Substitutions in a nanobody against a RatA family toxin

The target is a type II toxin-antitoxin system RatA family toxin from Alphaproteobacteria.

Target sequence: MITRHSERLRVRHAPSDVFELVSDVERYPEFIPYLTTLRILAQETRGESRVFVAEAVARYRIARERFVTRVVADPTALRVSVNLVEGPFHVLRNVWQMSEREDGSTAIDFELEFQFNNMVLDMLVRANKQRAVQMMIGLFVSEADRRYPVVGNAG

Starting nanobody, the first reference, numbered sequentially: QVQLQESGGGLVQPGGSLRLSCAASGRTLSDYINSWFRQAPGKEREFVAVAMFELGLEFYADSVQGRFTVSRDDAKNTVYLQMNSLKPEDTAVYYCAIIPLLGLSSPKLYWGQGTQVTVSA

Structure prediction before any mutation:
């Protein structure tokens, strides 16, 4: 069974700043727990979009898992999409769609789909999905607050 | 190489309780995700419970939620399934199964031999 999550959220930062944060995947290990490395194996430009293959390694105790994704970062559409190339998943897809709100802040349409190859791991992660996604979103918002000026109306 | 041995099964009346044990030898259970499955006669093996104790993560099948509890004794290298308020539909062979943390990308589970639980008046 493929696990799917969609959420719309608002962040009080400019859309170009949010896009920069989400597309700057090599810095993810600086603020995402258990992600020890992320490096770009290959990249090219396709129109205005930057297309790259990213290798990530996650570690917890003796466990070490490597996965490779293809990332398309479109600065005109303010969209970052991530698809699986290789890893412990049957399905992995993630999309960040940014848009400007009238007060200069950003609306994010976030989509995530996954299924792990191991059914027991998949069930355990699926059962805790809501908590994990909220924690991940919180890490990005906190990092945006650290990097960029706040914009838009309070509230 | 890990070896798993379940015990604690038996015959019990509806509403009763049993505690199943899964003793591991050869490896420390804290290096694994720990789970329980069951298989009733003529049916496919089905999920019962899973835990990653170090992270405080647990998940139970809907049919056993609130009645069954997993726990682990690290000193004895043993995982338990506490089964309360047992029903005839809980009758099955119960298996412990583990997934090594060094190999989470594999779909493979490592199984014990099973222990019979029979819930009957």
């Amino acid at each position: 069974m493929i696990t799917r999550h969609s959420e719309r959220l608002r962040v009080r930062h400019a859309p170009s700043d949010v896009f920069e944060l989400v597309s700057d995947v090599e810095r993810y290990p600086e603020f995402i727990p258990y992600l020890t490395t992320l490096r770009i194996l290959a990249q090219e430009t396709r129109g205005e979009s930057r297309v790259f293959v990213a290798e990530a390694v996650a570690r917890y105790r003796i466990a070490r898992e490597r996965f490779v994704t293809r990332v398309v970062a479109d600065p005109t559409a303010l969209r970052v999409s991530v698809n699986l190339v290789e890893g412990p998943f049957h399905v992995l897809r993630n999309v960040w769609q940014m848009s400007e709100r009238e007060d200069g802040s950003t609306a994010i349409d976030f989509e995530l789909e996954f299924q792990f190859n191991n059914m027991v791991l998949d069930m355990l992660v699926r059962a805790n999905k809501q908590r994990a996604v909220q924690m991940m979103i919180g890490l990005f918002v906190s990092e945006a607050d650290r990097r960029y000026p706040v914009v838009g109306n309070a509230g | 190489q890990v070896q798993l041995q379940e015990s604690g099964g038996g015959l019990v009346q509806p509403g009763g309780s049993l505690r199943l044990s899964c003793a591991a030898s050869g490896r420390t259970l804290s290096d694994y995700i720990n789970s329980w499955f069951r298989q009733a006669p003529g049916k496919e093996r089905e999920f019962v419970a899973v835990a990653m104790f170090e992270l405080g993560l647990e998940f139970y099948a809907d049919s056993v939620q609130g009645r069954f509890t997993v726990s682990r004794d690290d000193a004895k290298n043993t995982v338990y399934l506490q089964m309360n308020s047992l029903k005839p539909e809980d009758t099955a062979v119960y298996y412990c199964a583990i997934i090594p943390l060094l190999g989470l990308s594999s779909p493979k589970l490592y199984w014990g031999q099973g222990t019979q639980v029979t819930v009957s008046a």

All structures and binding effects described here are computed, not measured.

Problem. In CDR2, E54 lies against target Y60 and forms a salt bridge with target R61, while F59 rests on the target's helical M123 and A127. How does a variant with E54D and F59Y fare?

Solution. It ranks better and becomes the reference. D54 keeps the salt bridge but leaves Y60, and Y59 covers the same residues as before. A shorter acid or an added hydroxyl may suit the site, but their effects cannot be separated.

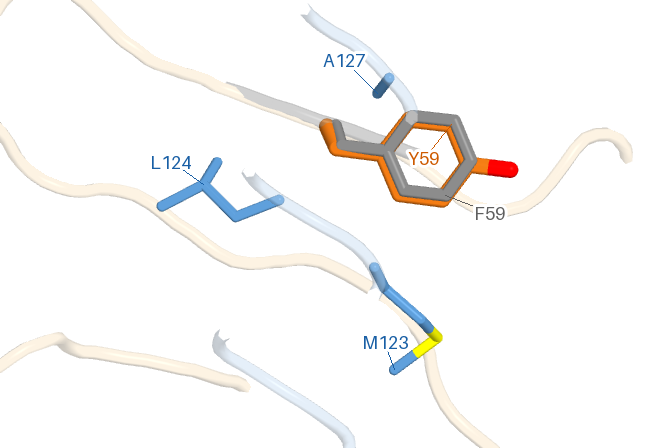
F59Y beside target M123, L124 and A127, with the old side chain gray, the new one orange and target residues blue. In every panel, a dashed line is a polar contact in that particular model; a bond that most other predictions lack is treated as absent in the text.

Problem. In CDR3, G103 only grazes target E65, and the S106 backbone hydrogen-bonds to target N118. What follows from G103I with S106T?

Solution. The pair brings a predicted loss. I103 adds no real contact, and T106 loses the hydrogen bond. Both new residues are beta-branched, which may restrict the loop's shape.

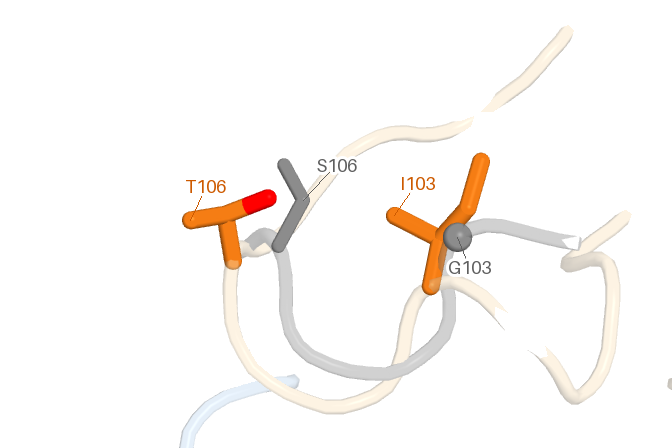
S106T and G103I, with no target residue near enough to be drawn.

Problem. CDR3 residue L101 nestles against target I62 and A63. What does L101F do?

Solution. The ranking is essentially unchanged, and the reference stays. F101 moves to target Y60. Binder D31, Y32 and L55 gain contacts with target R61, I62 and Y34, respectively, while binder L102 leaves I62 and L104 loses its packing against target E65 and L121. These shifts appear to cancel.

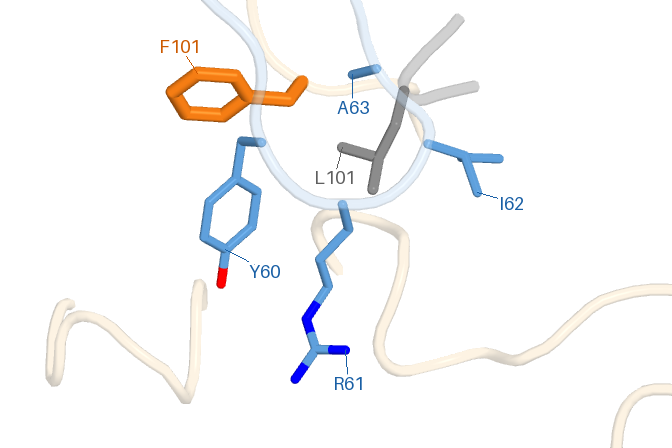
L101F with target Y60, R61, I62 and A63.

Problem. S35 in CDR1 scarcely reaches target V120. S105 in CDR3 touches target P88, and its backbone hydrogen-bonds to target N117. How do S35V and S105T compare with the reference?

Solution. This variant ranks lower. V35 meets V120, but binder framework residue F37 loses it. T105 keeps P88 without the bond to N117. One hydrophobic contact seems merely to replace another, while the loop gives up an anchor.

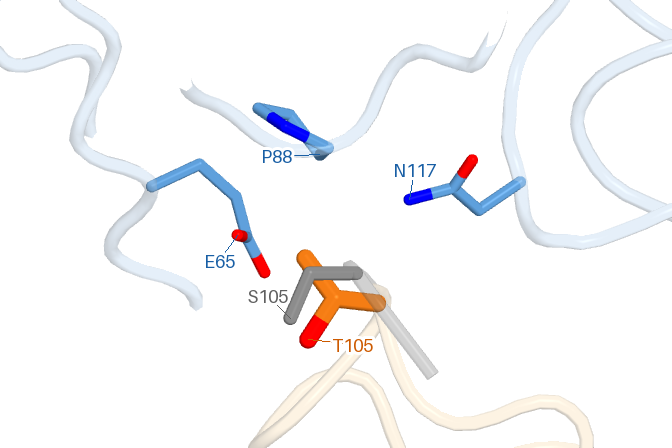
S105T near target E65, P88 and N117.

Problem. Binder D54 pairs with target R61, and L109 in CDR3 leans on target V120. What happens with D54M and L109I?

Solution. A loss is predicted. M54 trades the salt bridge for contact with target Y60, which binder M52 and L55 both leave. I109 finds no lasting partner, and binder F37 also leaves V120. Binder L102 reaches target A63, and the G56 and E58 backbones bond to target R131 and N128, but these additions apparently fail to compensate.

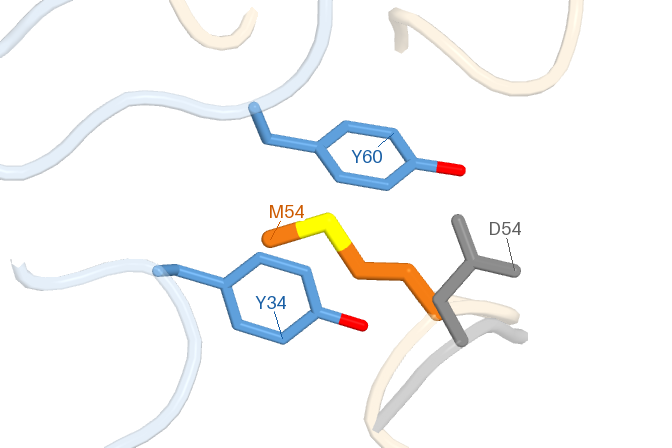
D54M with target Y34 and Y60, the old binder overlaid on the new pose.

Problem. Binder S105 touches target P88 and bonds through its backbone to target N117. What is the effect of S105G alone?

Solution. The result is a predicted gain, and G105 is carried forward. The N117 bond survives while the P88 contact goes. No added contact explains the gain; glycine may let the loop adopt a less strained backbone shape.

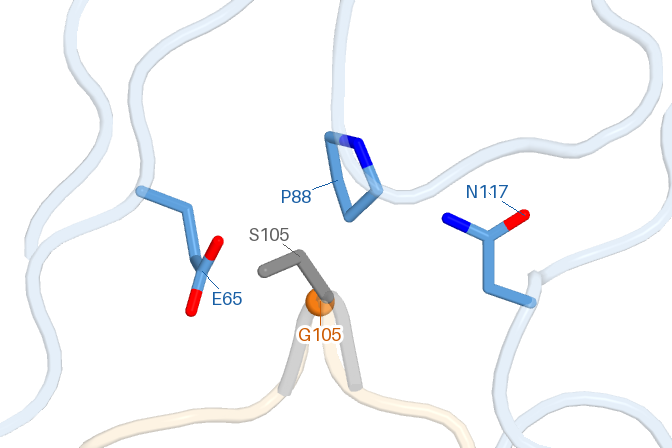
S105G beside target E65, P88 and N117.

Problem. M52 in CDR2 contacts target Y60 and L124, and the binder's G105 backbone bonds to target N117. Where does M52N with G105S rank?

Solution. It ranks worse. N52 hardly reaches either partner. S105 regains P88 and has backbone bonds to target E65 and N117, yet serine has already ranked below glycine here. The reversal probably contributes, and a short polar residue between hydrophobic partners may add to the cost.

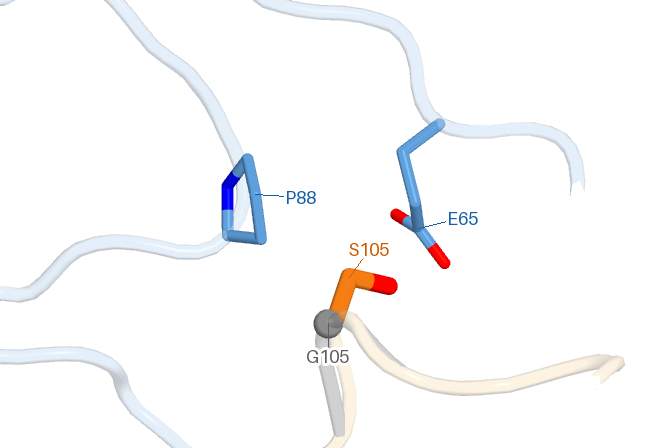
G105S with target E65 and P88.

Problem. L57 in CDR2 lies along the target's helical L124 and N128, and the binder's S106 backbone bonds to target N118. What comes of L57K with S106G?

Solution. The predicted loss is large, and the complex is too uncertain for its contacts to be read. Lysine could be unwelcome beside hydrophobic L124 and positive target R131, or glycine could loosen CDR3 here, but both ideas are conjecture.

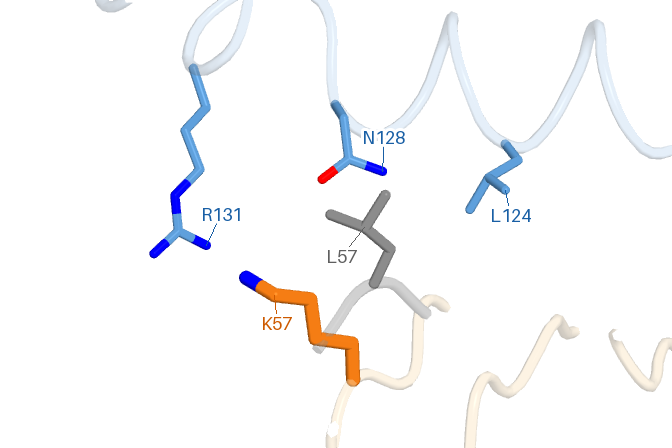
L57K with target L124, N128 and R131.

Problem. I33 in CDR1 only brushes target V120, L121 and L124, while binder D54 pairs with target R61. How do I33L and D54R fare together?

Solution. They rank far lower. L33 settles against L121, and binder Y59 and P107 pick up target L124 and N118. However, R54 puts a positive charge against R61, binder S30 loses a hydrogen bond to R61, and binder L101 and L102 leave target I62. Repulsion plausibly unsettles this target loop, though the charge reversal is not tested alone.

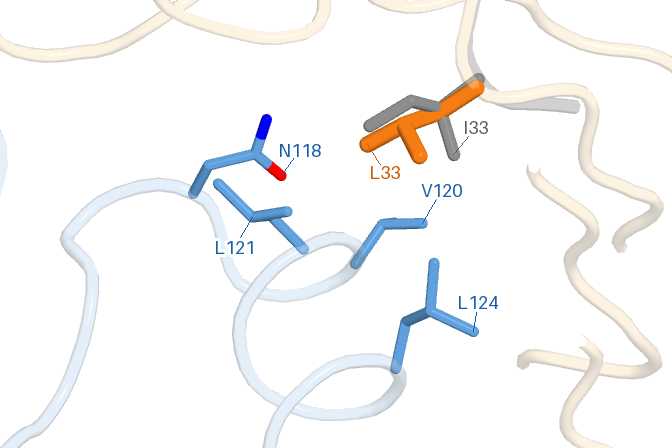
I33L among target N118, V120, L121 and L124.

Problem. L55 in CDR2 rests against target Y60, and P107 in CDR3 lightly touches target N117 and N118. What do L55I and P107N produce?

Solution. A large predicted loss results. I55 keeps Y60, N107 hydrogen-bonds to the target M119 backbone, and binder I33 reaches target L121. Meanwhile, binder L102 leaves target I62, and the binder's K108 backbone loses its bond to N118. Proline may have braced the loop, although branching at position 55 could also matter.

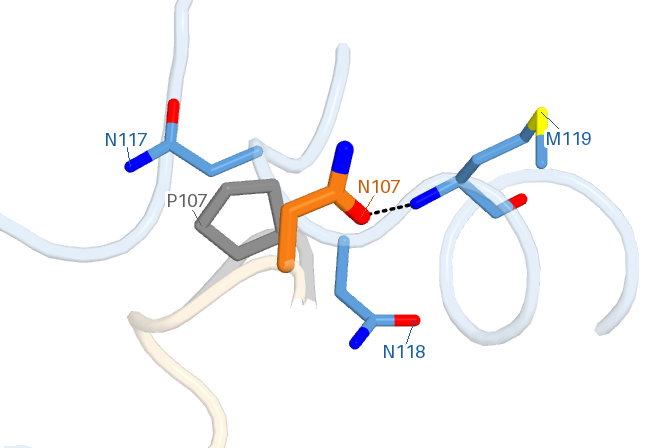
P107N near target N117, N118 and M119.

Problem. Binder D54 forms its salt bridge with target R61. L104 in CDR3 fits against target E65 and L121 and makes a backbone bond to E65. What about D54A with L104G?

Solution. The variant ranks worse. A54 touches target Y60 but cannot pair with R61, and G104 retains only a faint touch on E65. Binder M52 and L55 leave Y60, and S30 loses a bond to R61. New contacts from binder I33 to L121 and from L102 to target A63 and R64 seem insufficient to replace the acid and the leucine.

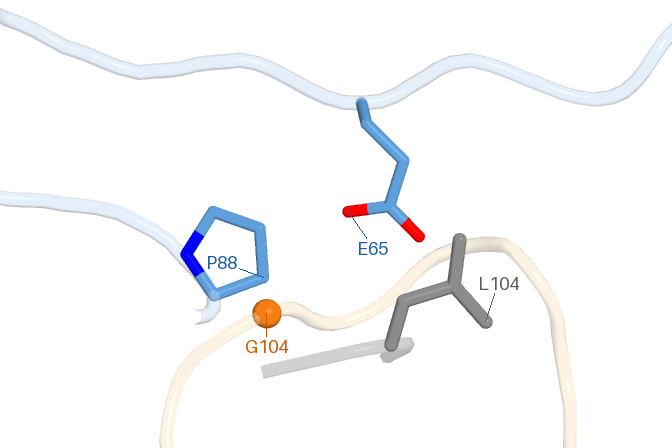
L104G with target E65 and P88, the old binder superimposed on the new pose.

Problem. I99 in CDR3 sits against target N118 and V120. How does the isomeric substitution I99L rank?

Solution. It falls lower than the reference. L99 keeps both partners and binder D54 gains target Y60, but binder L101 and L102 leave target I62, and L104 loses its packing against target E65. Isoleucine's shape may position the rest of the loop.

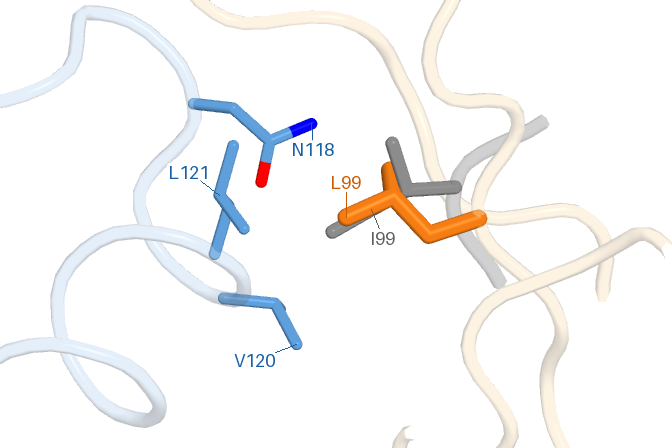
I99L beside target N118, V120 and L121.

Problem. Binder M52 touches target Y60 and L124, while binder G103 skims target E65. What follows from M52F with G103E?

Solution. This variant ranks higher and becomes the reference. F52 keeps Y60 but releases L124, and E103 remains at the fringe of E65. Binder D54 gains Y60, and I99 gains target L121. Aromatic packing against Y60 is a plausible benefit, but neither substitution is isolated.

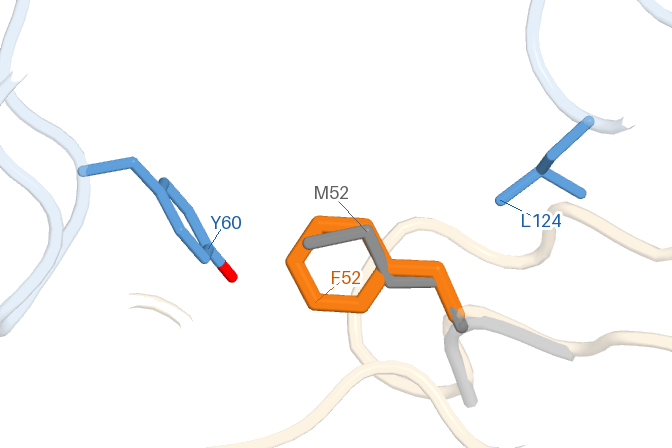
M52F with target Y60 and L124.

Problem. Binder L104 contacts target E65 and L121, with a backbone bond to E65, and binder L109 covers target V120. What happens with L104V and L109N?

Solution. Together they rank far worse. V104 keeps both partners but loses the bond, and binder G105 loses its bond to target N117. N109 abandons V120 to hydrogen-bond with target N118. Weaker backbone anchoring and lost hydrophobic cover could both contribute.

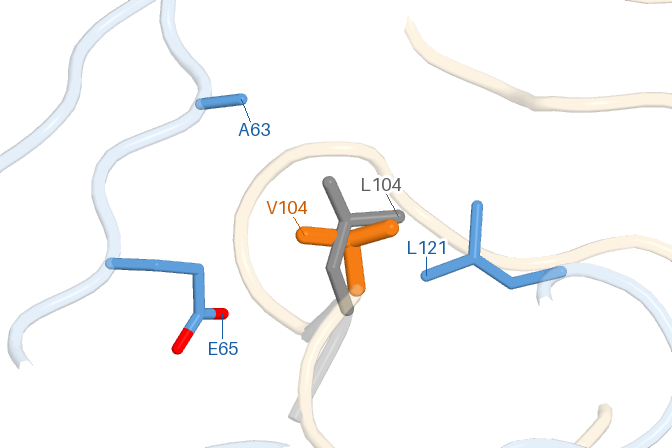
L104V near target A63, E65 and L121.

Problem. Binder L55 lies against target Y60, and binder L109 against target V120. How does L55V with L109N fare?

Solution. The model predicts a large loss. V55 still touches Y60, and N109 again exchanges V120 for a bond to N118. L109N is common to both of its poorly ranked variants, suggesting a poor trade, but both variants with a beta-branched residue at 55 also rank far lower.

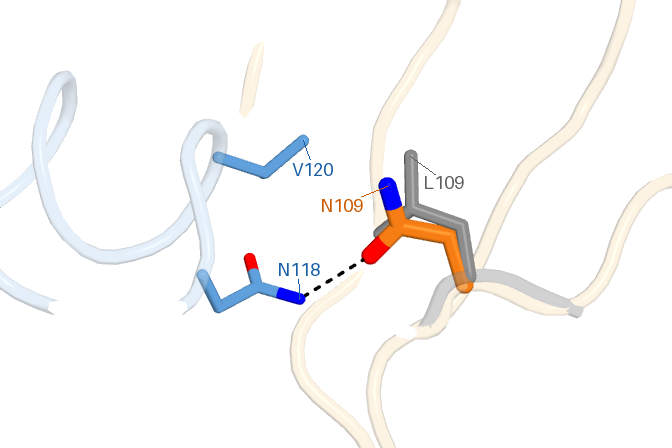
L109N beside target N118 and V120.

The best design overall carries M52F, E54D, F59Y, G103E and S105G. It ranks far better than the start, with a moderately confident predicted interface.

Final sequence: QVQLQESGGGLVQPGGSLRLSCAASGRTLSDYINSWFRQAPGKEREFVAVAFFDLGLEYYADSVQGRFTVSRDDAKNTVYLQMNSLKPEDTAVYYCAIIPLLELGSPKLYWGQGTQVTVSA

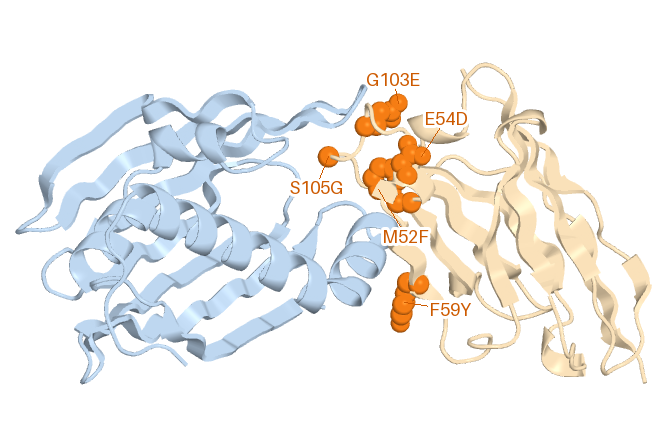
The final complex, with the target pale blue, the binder pale orange and side chains that differ from the start as orange spheres.

The predictions favor hydrophobic cover for the target's helical V120, L121, M123, L124 and A127. Binder F37, F47, V50, L57, Y59, I99, L104 and L109 supply it. Shape matters too, since isoleucine outranks leucine at 99.

Around target Y60 to A63, they favor a large nonpolar residue at binder 52 and leucines at 55, 101 and 102, with phenylalanine tolerated at 101. Binder S30 and D31 hold target R61. An acid is also favored at 54, although in the final model D54 touches Y60 and only D31 forms the salt bridge.

Target E65, N117 and N118 are held by backbone bonds from binder L104, G105, S106 and K108. Glycine at 105 is the only substitution with a predicted gain on its own.

With the caution that these changes come in pairs, the predictions disfavor positive charge at binder 54 or 57, asparagine at 52 or 109, beta-branched residues at 55 or 104 to 106, glycine at 104 or 106, and replacing P107.